**Interviewer:** The only histidine in our target, a tail assembly chaperone from Burkholderiales, sits on a largely helical face. The binder is a 114-residue nanobody, numbered sequentially rather than by an antibody scheme.

Target: MSKIVLGSTPKKITKDLSFPLLDGTVGKIEVDFIYRTRKAFAEFIDDHLVKMRAESTAAIEALKAKVADGDDSAASVVTEAELTLTTLDGQADFIMASVSGWNLDVKFDRDAVEQLVDEVPQAATAIIQSYRAAMTEGRLGN

Starting design: QVQLVESGGGLVQAGGSLRLSCAASGSTDGIFIMGWYRQAPGKQRELVAAISTTGITIYADSVKGRFTLSRDNAKNTVYLQMNSLKPEDTAVYYCNVQDFVSYWGQGTQVTVSS

This is the structural model for those sequences.
């Protein structure tokens, strides 16, 4: 049935994901991953790492400025919130670049992805980890 | 895909010192923030210190001047040197690393007796 054809890349890889929810039940989502060759995936990761490192540095500098202004009562809360918001944006960027569709009732777009990463972080984690595993499995044969 | 191994916790008298360490292994090339959080019984987890890949650090005000966070990029390890410990520092300390997702250590207990 499945022949390997060099020079032909699949357009997507559909995966069913499961993850625990806070109420102890199992959440499920089906996603369509965008296929990347090992070289394309390496570039994808490098580009996103450069962006995330720049954003995390900027977030820490902004938090330092707020603490220097003497708002000590909220320092650790502000620090945690800023780091969380940076992570949410980075996760949404990653998902928008790695997923082309899903089986949720809401249309797949940036707004829905931002809502997912905010409201269902377990799903976001499952999606990101599964994509990385799927694309790096092609490196096991080196 | 990142495994964290924490060490260095324990019981110490007020005024004493402890050094926590957290070694990250696995797919560590994507880590961009490493740090420590702590949680005392009945309280919410709070940030203690964090360090970016470029070495920029931030500390909670309650630990400034007493705690020093350092990072060994070759070993993917962070160290939290805790000096002048107070009973208020008693908590479970969690290593945290941030890739595109967040990874947490199992926690190490720090108890400061008066």
């Amino acid at each position: 049935m499945s022949k390997i054809v060099l020079g032909s890349t699949p357009k997507k890889i559909t995966k069913d994901l499961s993850f625990p929810l806070l109420d102890g039940t199992v959440g499920k989502i089906e996603v369509d991953f965008i296929y990347r060759t090992r070289k394309a995936f390496a570039e994808f990761i490098d580009d996103h790492l450069v962006k995330m490192r720049a954003e995390s540095t900027a977030a820490i500098e902004a938090l330092k400025a707020k603490v220097a202004d003497g708002d000590d009562s909220a320092a650790s809360v502000v620090t945690e919130a800023e780091l969380t918001l940076t992570t949410l944006d980075g996760q949404a960027d990653f998902i928008m670049a790695s997923v082309s569709g899903w089986n949720l009732d809401v249309k797949f777009d940036r707004d829905a992805v931002e809502q997912l990463v905010d409201e269902v972080p377990q799903a976001a984690t499952a999606i990101i980890q599964s994509y990385r595993a799927a694309m790096t499995e092609g490196r096991l044969g080196n | 895909q990142v495994q964290l191994v924490e060490s260095g916790g324990g019981l110490v008298q007020a005024g004493g010192s402890l050094r926590l360490s957290c070694a990250a292994s696995g797919s560590t090339d994507g880590i961009f923030i490493m740090g420590w959080y702590r949680q005392a019984p009945g309280k919410q987890r709070e940030l203690v210190a964090a360090i970016s890949t470029t070495g920029i650090t931030i500390y909670a005000d309650s630990v400034k001047g007493r705690f020093t966070l350092s990072r060994d990029n070759a070993k993917n390890t962070v160290y939290l040197q805790m000096n002048s410990l107070k009973p208020e520092d008693t908590a479970v300390y969690y290593c945290n690393v941030q890739d595109f997702v967040s990874y947490w250590g199992q926690g190490t207990q720090v108890t400061v007796s008066s």

How should we read the results?

**Designer:** Every structure and every effect on binding is a computer's prediction about the interface, with nothing measured.

**Interviewer:** The first round changes the binder's CDR3 loop: glutamine 98 to aspartate and phenylalanine 100 to lysine.

**Designer:** Gln98 hydrogen-bonds to the target's Thr87. Phe100 nestles among target His48, Leu49, Met52 and Phe94, its backbone bonding to Gln91. The predicted effect is strongly negative, with no reliable placement of the binder. Burying charge in that greasy pocket is probably costly, though either replacement could be responsible.

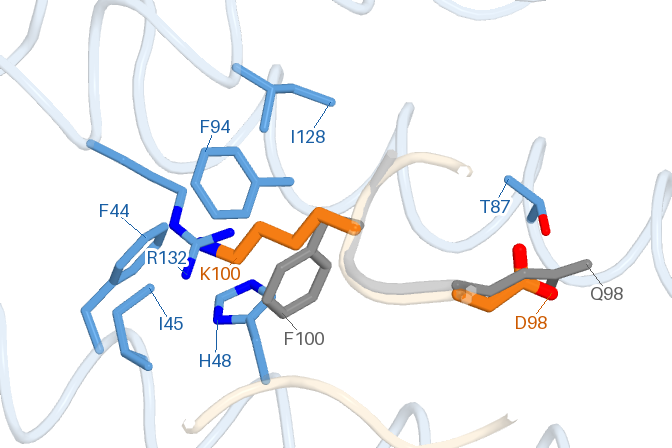
Lys100 and Asp98 overlaid on the earlier pose near target His48, Thr87 and Phe94, with old side chains gray, new ones orange and target residues blue. These views use one predicted model apiece and draw its polar contacts as dashes; the description keeps to bonds found in a majority of the models.

**Interviewer:** From the start again, isoleucine 33 to leucine in CDR1 and isoleucine 58 to phenylalanine in CDR2?

**Designer:** Ile33 touches target Ser56, and Ile58 meets Ile60, Leu63 and Thr79. The pair comes out ahead in the prediction and becomes the current lead. Leu33 adds target Ile60 and Leu83, while Phe58 lies against Leu63, Lys64 and Val67. Both plausibly cover the nonpolar surface better.

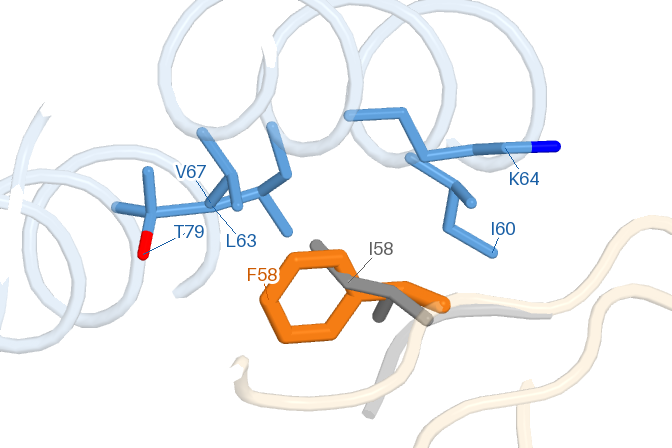
Isoleucine 58 to phenylalanine, beside target Leu63, Lys64 and Val67.

**Interviewer:** What about phenylalanine 100 to histidine and serine 102 to aspartate, both in CDR3?

**Designer:** Phe100 fills its pocket, and Ser102 grazes target Gln91. This falls far behind in the prediction, with no trustworthy pose. Histidine keeps a ring but may be too polar, and the aspartate's charge could also hurt.

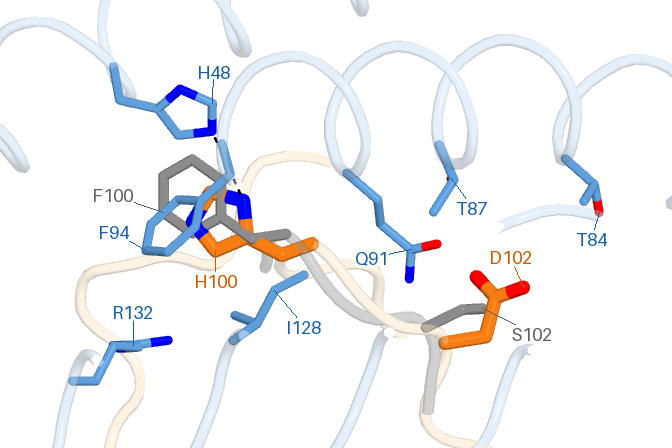
The His100 and Asp102 replacements, near target His48, Gln91 and Phe94.

**Interviewer:** Phenylalanine 58 to isoleucine, with valine 101 to isoleucine in CDR3?

**Designer:** Phe58 covers target Leu63, Lys64 and Val67, and Val101 touches Thr125 and Ile128. The predicted effect is negative. Ile58 trades target Val67 for Ile60. Ile101 reaches target Gln129, but the binder's Tyr103 loses its hydrogen bond there. Either loss might explain it.

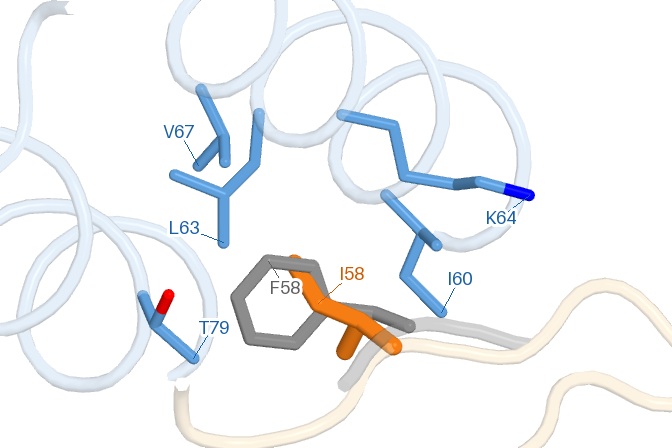
Phenylalanine 58 to isoleucine, beside target Ile60, Leu63 and Val67.

**Interviewer:** And leucine 33 to isoleucine with phenylalanine 58 to leucine?

**Designer:** Leu33 meets target Ser56, Ile60 and Leu83, while Phe58 extends to Val67. The variant comes out behind in the prediction. Contact with target Leu83 and Val67 disappears, although the binder's Leu58 and Leu47 pick up Thr79. Neither aliphatic residue at 58 reaches Val67, suggesting the ring's reach matters.

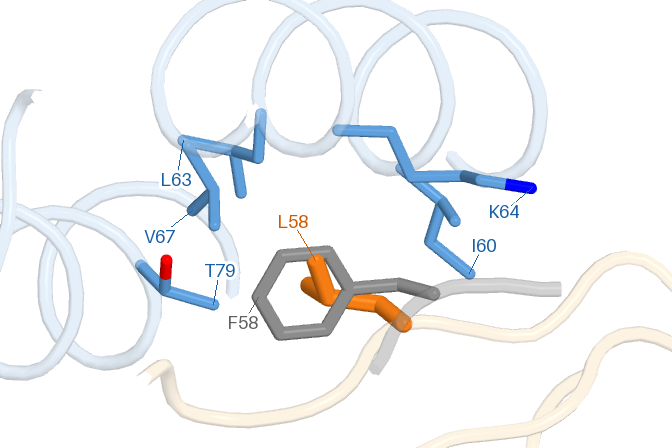
Phenylalanine 58 to leucine, beside target Leu63, Val67 and Thr79.

**Interviewer:** Threonine 53 to glutamine in CDR2, with phenylalanine 100 to lysine?

**Designer:** Thr53 only brushes target Arg53, whereas Phe100 is tucked against His48 and Phe94. The prediction puts this far behind and cannot settle the binder's position. Lysine is common to this round and the first, which makes it the likelier cause.

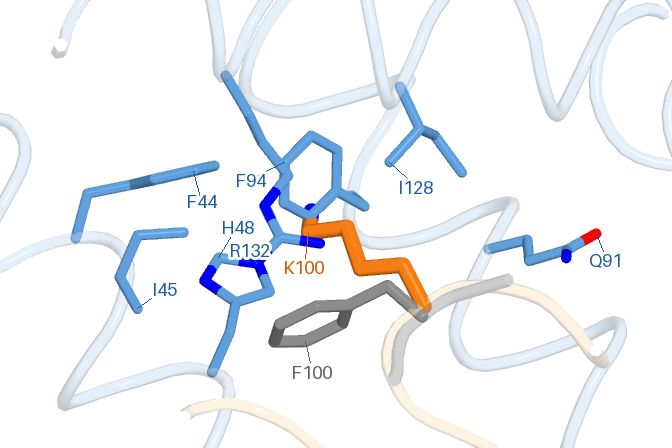
Phenylalanine 100 to lysine, overlaid on the earlier pose near target His48, Phe94 and Arg132.

**Interviewer:** How about leucine 33 to phenylalanine and serine 102 to threonine?

**Designer:** Leu33 rests on target Ser56, Ile60 and Leu83, and Ser102 skims Gln91. The prediction is about level, so the current lead stays. Phe33 keeps target Ile60 and Leu83 but gives up Ser56, and Thr102 remains peripheral. There seems to be room for a ring without any reward for it.

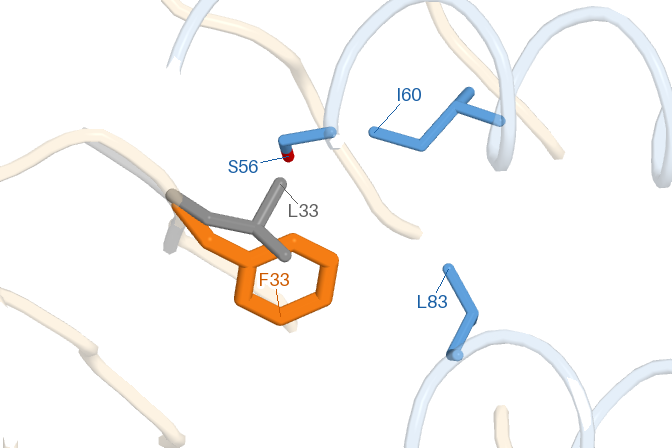
Leucine 33 to phenylalanine, beside target Ser56, Ile60 and Leu83.

**Interviewer:** Isoleucine 51 to proline in CDR2, plus phenylalanine 100 to tyrosine?

**Designer:** Ile51 hardly reaches target Ile60, and Phe100 occupies the His48 pocket. The predicted effect is heavily negative, leaving no dependable contacts to read. Tyrosine's hydroxyl may be unwelcome in the pocket, but proline could equally distort the strand entering CDR2.

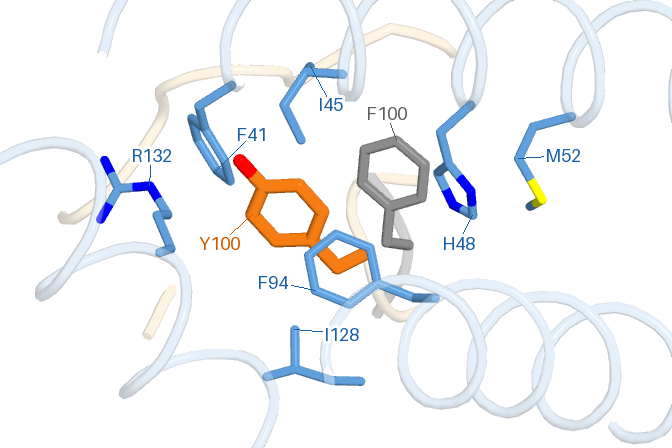
Phenylalanine 100 to tyrosine, among target His48, Met52 and Phe94.

**Interviewer:** Serine 27 to tyrosine and phenylalanine 32 to leucine, both in CDR1?

**Designer:** Ser27 has no lasting contact, and Phe32 leans on target Met52, Arg53 and Ser56. The prediction is essentially unchanged, and neither is kept. Tyr27 finds target Glu137, and Leu32 exchanges Ser56 for Leu49. Lost polar links may offset the new packing: binder Arg45 to target Glu80, and binder Gln98 to target Thr87.

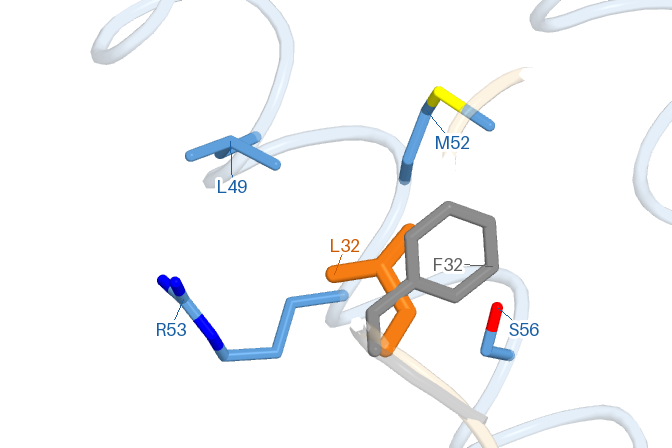
Phenylalanine 32 to leucine, beside target Leu49, Met52 and Arg53.

**Interviewer:** Leucine 33 to threonine with phenylalanine 100 to glutamine?

**Designer:** Leu33 covers target Ile60 and Leu83, and Phe100 sits against Leu49, Met52 and Phe94. This lands far behind in the prediction, without a credible pose. Putting polar groups on both hydrophobic patches probably sacrifices too much packing.

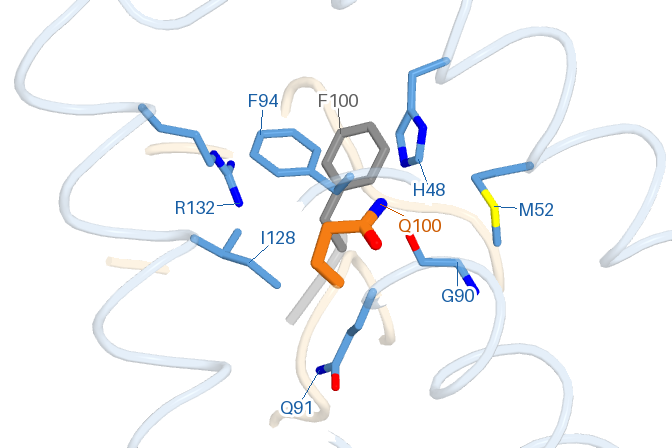
Phenylalanine 100 to glutamine, among target His48, Met52 and Phe94.

**Interviewer:** In CDR2, threonine 54 to serine and isoleucine 56 to threonine?

**Designer:** Thr54 grazes the target's Thr57, and Ile56 touches that residue, Ile60 and Glu61. The predicted effect is positive, and both join the current lead. Ser54 hydrogen-bonds to target Thr57, while Thr56 retains Ile60 and Glu61. Smaller polar side chains may let the loop pair with that threonine's hydroxyl.

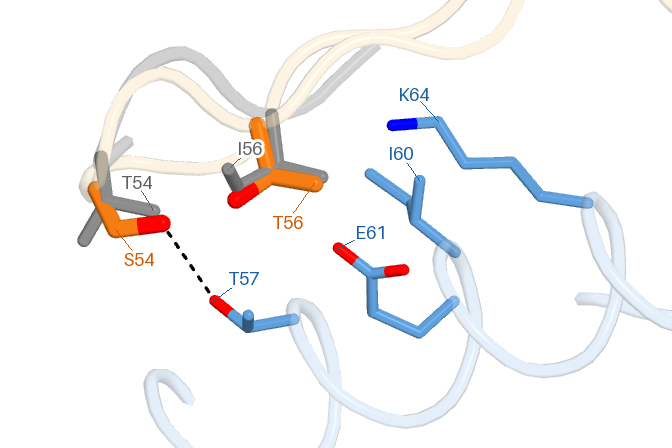
The Ser54 and Thr56 replacements, near target Thr57, Ile60 and Glu61.

**Interviewer:** Alanine 50 to threonine in CDR2, with phenylalanine 100 to histidine?

**Designer:** Ala50 just brushes target Ile60, and Phe100 holds its pocket. The variant comes out far behind in the prediction. Thr50 now presses on target Ile60. His100 hydrogen-bonds to target His48 and Arg132 but leaves Leu49 and Met52, and binder Leu47 loses its backbone bond to target Val78. The new hydrogen bonds apparently cannot repay those losses.

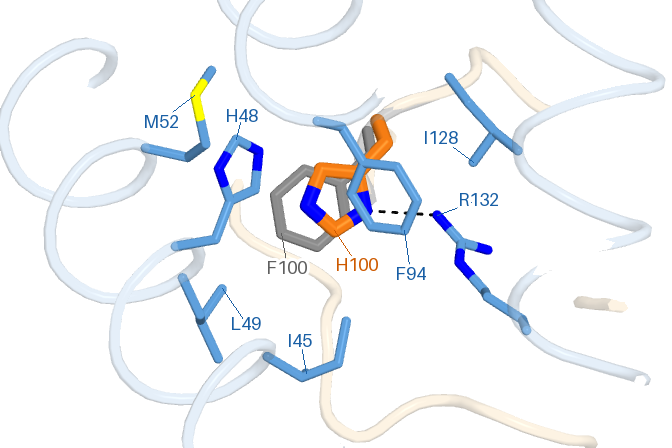
Phenylalanine 100 to histidine, among target His48, Leu49, Met52 and Arg132.

**Interviewer:** Phenylalanine 32 to tryptophan and threonine 53 to tryptophan?

**Designer:** Phe32 lies along target Met52, Arg53 and Ser56, and Thr53 now rests on Arg53 too. The predicted effect is roughly neutral, so the current lead stands. The tryptophans touch the same residues as their predecessors, so their extra bulk probably buries little more.

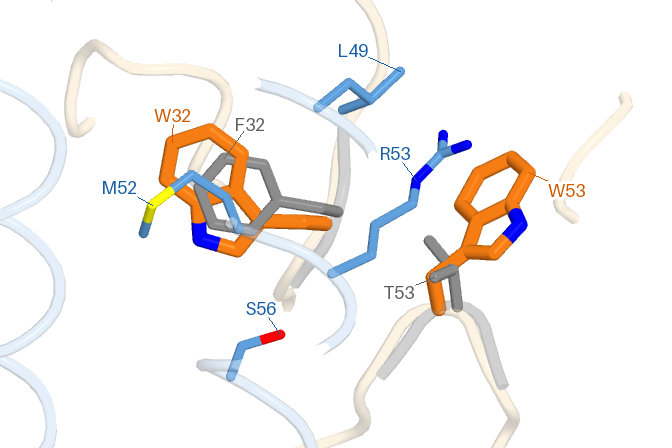
The Trp32 and Trp53 replacements, near target Met52, Arg53 and Ser56.

**Interviewer:** In CDR1, glycine 30 to threonine and methionine 34 to glutamate?

**Designer:** Gly30 scarcely meets target Leu49, and Met34 makes no consistent contact. The pair comes out ahead in the prediction and is carried forward. Thr30 settles against target Leu49 and hydrogen-bonds to Arg132, suiting a side chain with both methyl and hydroxyl groups. Glu34 stays off the target, so contacts cannot tell us its share.

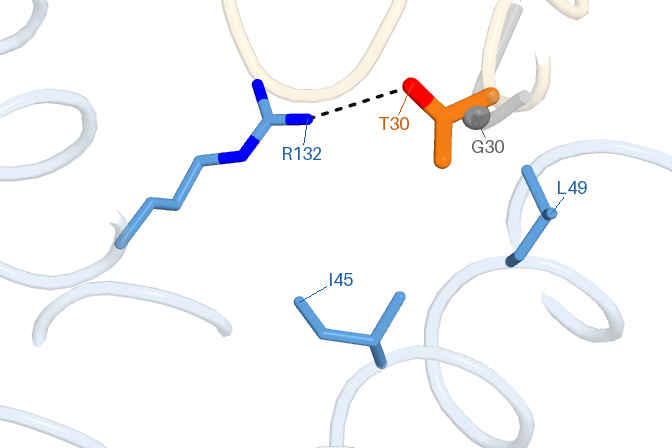
Glycine 30 to threonine, beside target Ile45, Leu49 and Arg132.

**Interviewer:** Then threonine 30 to leucine, with serine 52 to glutamine in CDR2?

**Designer:** Thr30 bridges target Leu49 and Arg132, and Ser52 hydrogen-bonds to target Thr57. Here the predicted effect is negative. Leu30 touches target Ile45 and Arg132 without the hydrogen bond, and Gln52 adds bonds to Ser56 and the Arg53 backbone. The binder shifts, however, and its Phe32 and Tyr37 lose contacts. The longer side chains may push it out of register.

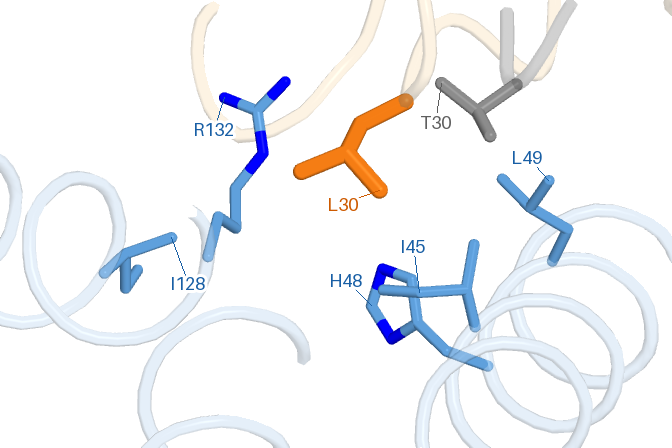
Threonine 30 to leucine, beside target Ile45, Leu49 and Arg132.

**Interviewer:** The binder's threonine 57 to valine in CDR2, and tyrosine 103 to tryptophan in CDR3?

**Designer:** That threonine skims target Ile60 and Lys64, and Tyr103 hydrogen-bonds to Gln129. The prediction hardly moves, and neither is adopted. Both new residues only graze the target, and binder Thr30 and Asp99 lose their polar links to target Arg132. The contacts don't explain why this costs so little.

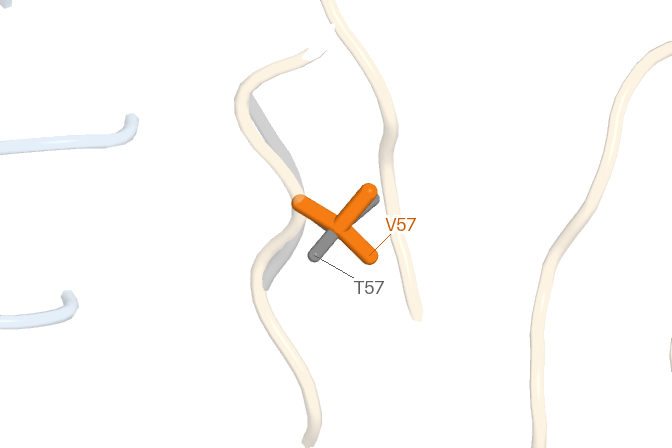
Binder threonine 57 to valine, with no target residue near enough to draw.

**Interviewer:** Phenylalanine 32 to tyrosine and serine 102 to proline?

**Designer:** Phe32 spans target Leu49, Met52, Arg53 and Ser56, while Ser102 brushes Gln91. The predicted effect is positive, making this the current lead. Tyr32 keeps all but Ser56, Pro102 remains marginal, and binder Phe100 regains contact with target Met52. Proline might steady CDR3, but its contribution cannot be separated from tyrosine's.

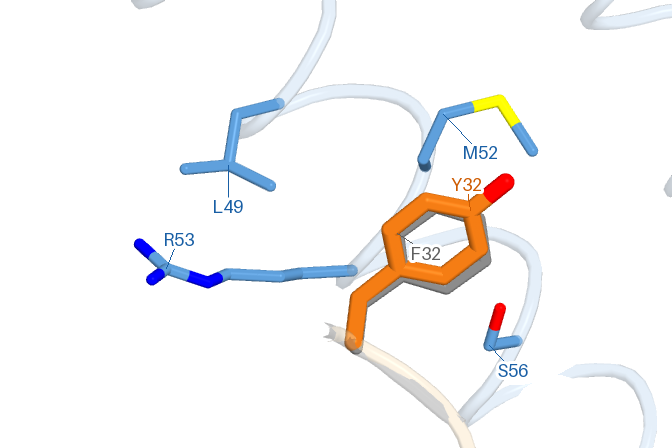
Phenylalanine 32 to tyrosine, beside target Leu49, Met52 and Arg53.

**Interviewer:** Aspartate 29 to serine and tyrosine 32 to alanine, in CDR1?

**Designer:** Asp29 lightly touches target Leu49 and Arg53, and Tyr32 covers both along with Met52. This comes out behind in the prediction. Ser29 makes a backbone hydrogen bond to target Arg53, but Ala32 loses Leu49, and binder Tyr103 loses its bond to Gln129. Alanine is probably too small for this patch.

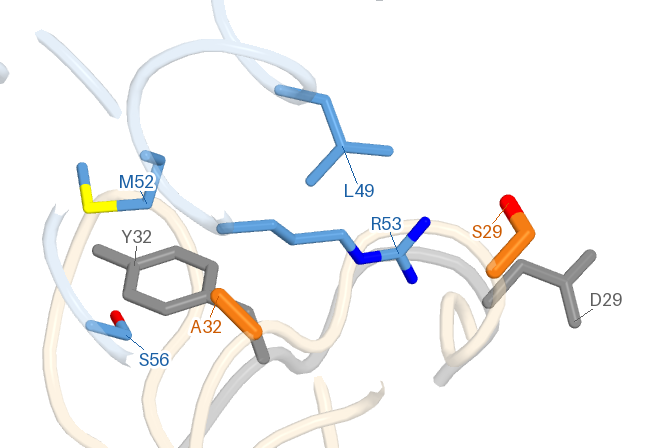
The Ser29 and Ala32 replacements, near target Leu49, Met52 and Arg53.

**Interviewer:** Which design is best overall?

**Designer:** The one carrying Thr30, Tyr32, Leu33, Glu34, Ser54, Thr56, Phe58 and Pro102. It is far ahead of the start in the prediction, with a confidently modelled interface.

Final design: QVQLVESGGGLVQAGGSLRLSCAASGSTDTIYLEGWYRQAPGKQRELVAAISTSGTTFYADSVKGRFTLSRDNAKNTVYLQMNSLKPEDTAVYYCNVQDFVPYWGQGTQVTVSS

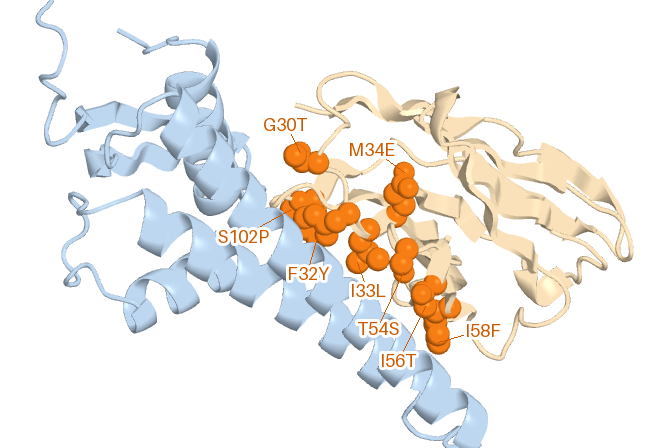
The whole final complex, with the target pale blue, the binder pale orange and side chains that differ from the start as orange spheres.

**Interviewer:** So what does this target want from a binder?

**Designer:** Replacements come in pairs here, so single-position lessons are inferences. Above all, the predictions favor phenylalanine at binder position 100, in the target pocket of His48, Leu49, Met52 and Phe94. They also favor phenylalanine at 58 reaching target Val67, leucine at 33 against Ile60, and a sizeable side chain at 32 over Leu49, Met52 and Arg53.

Around that core, they favor small hydroxyl residues: threonine at 30 for target Arg132, and serines at 52 and 54 for target Thr57. Binder Gln98, Asp99 and Tyr103 add polar links to target Thr87, Arg132 and Gln129, though each link can vanish in a variant that stays level.

The predictions argue against charged or more polar residues at 100, aliphatic ones at 58, alanine at 32, and lengthening 30 and 52 together. Extra bulk that reaches no new target surface brings no predicted gain.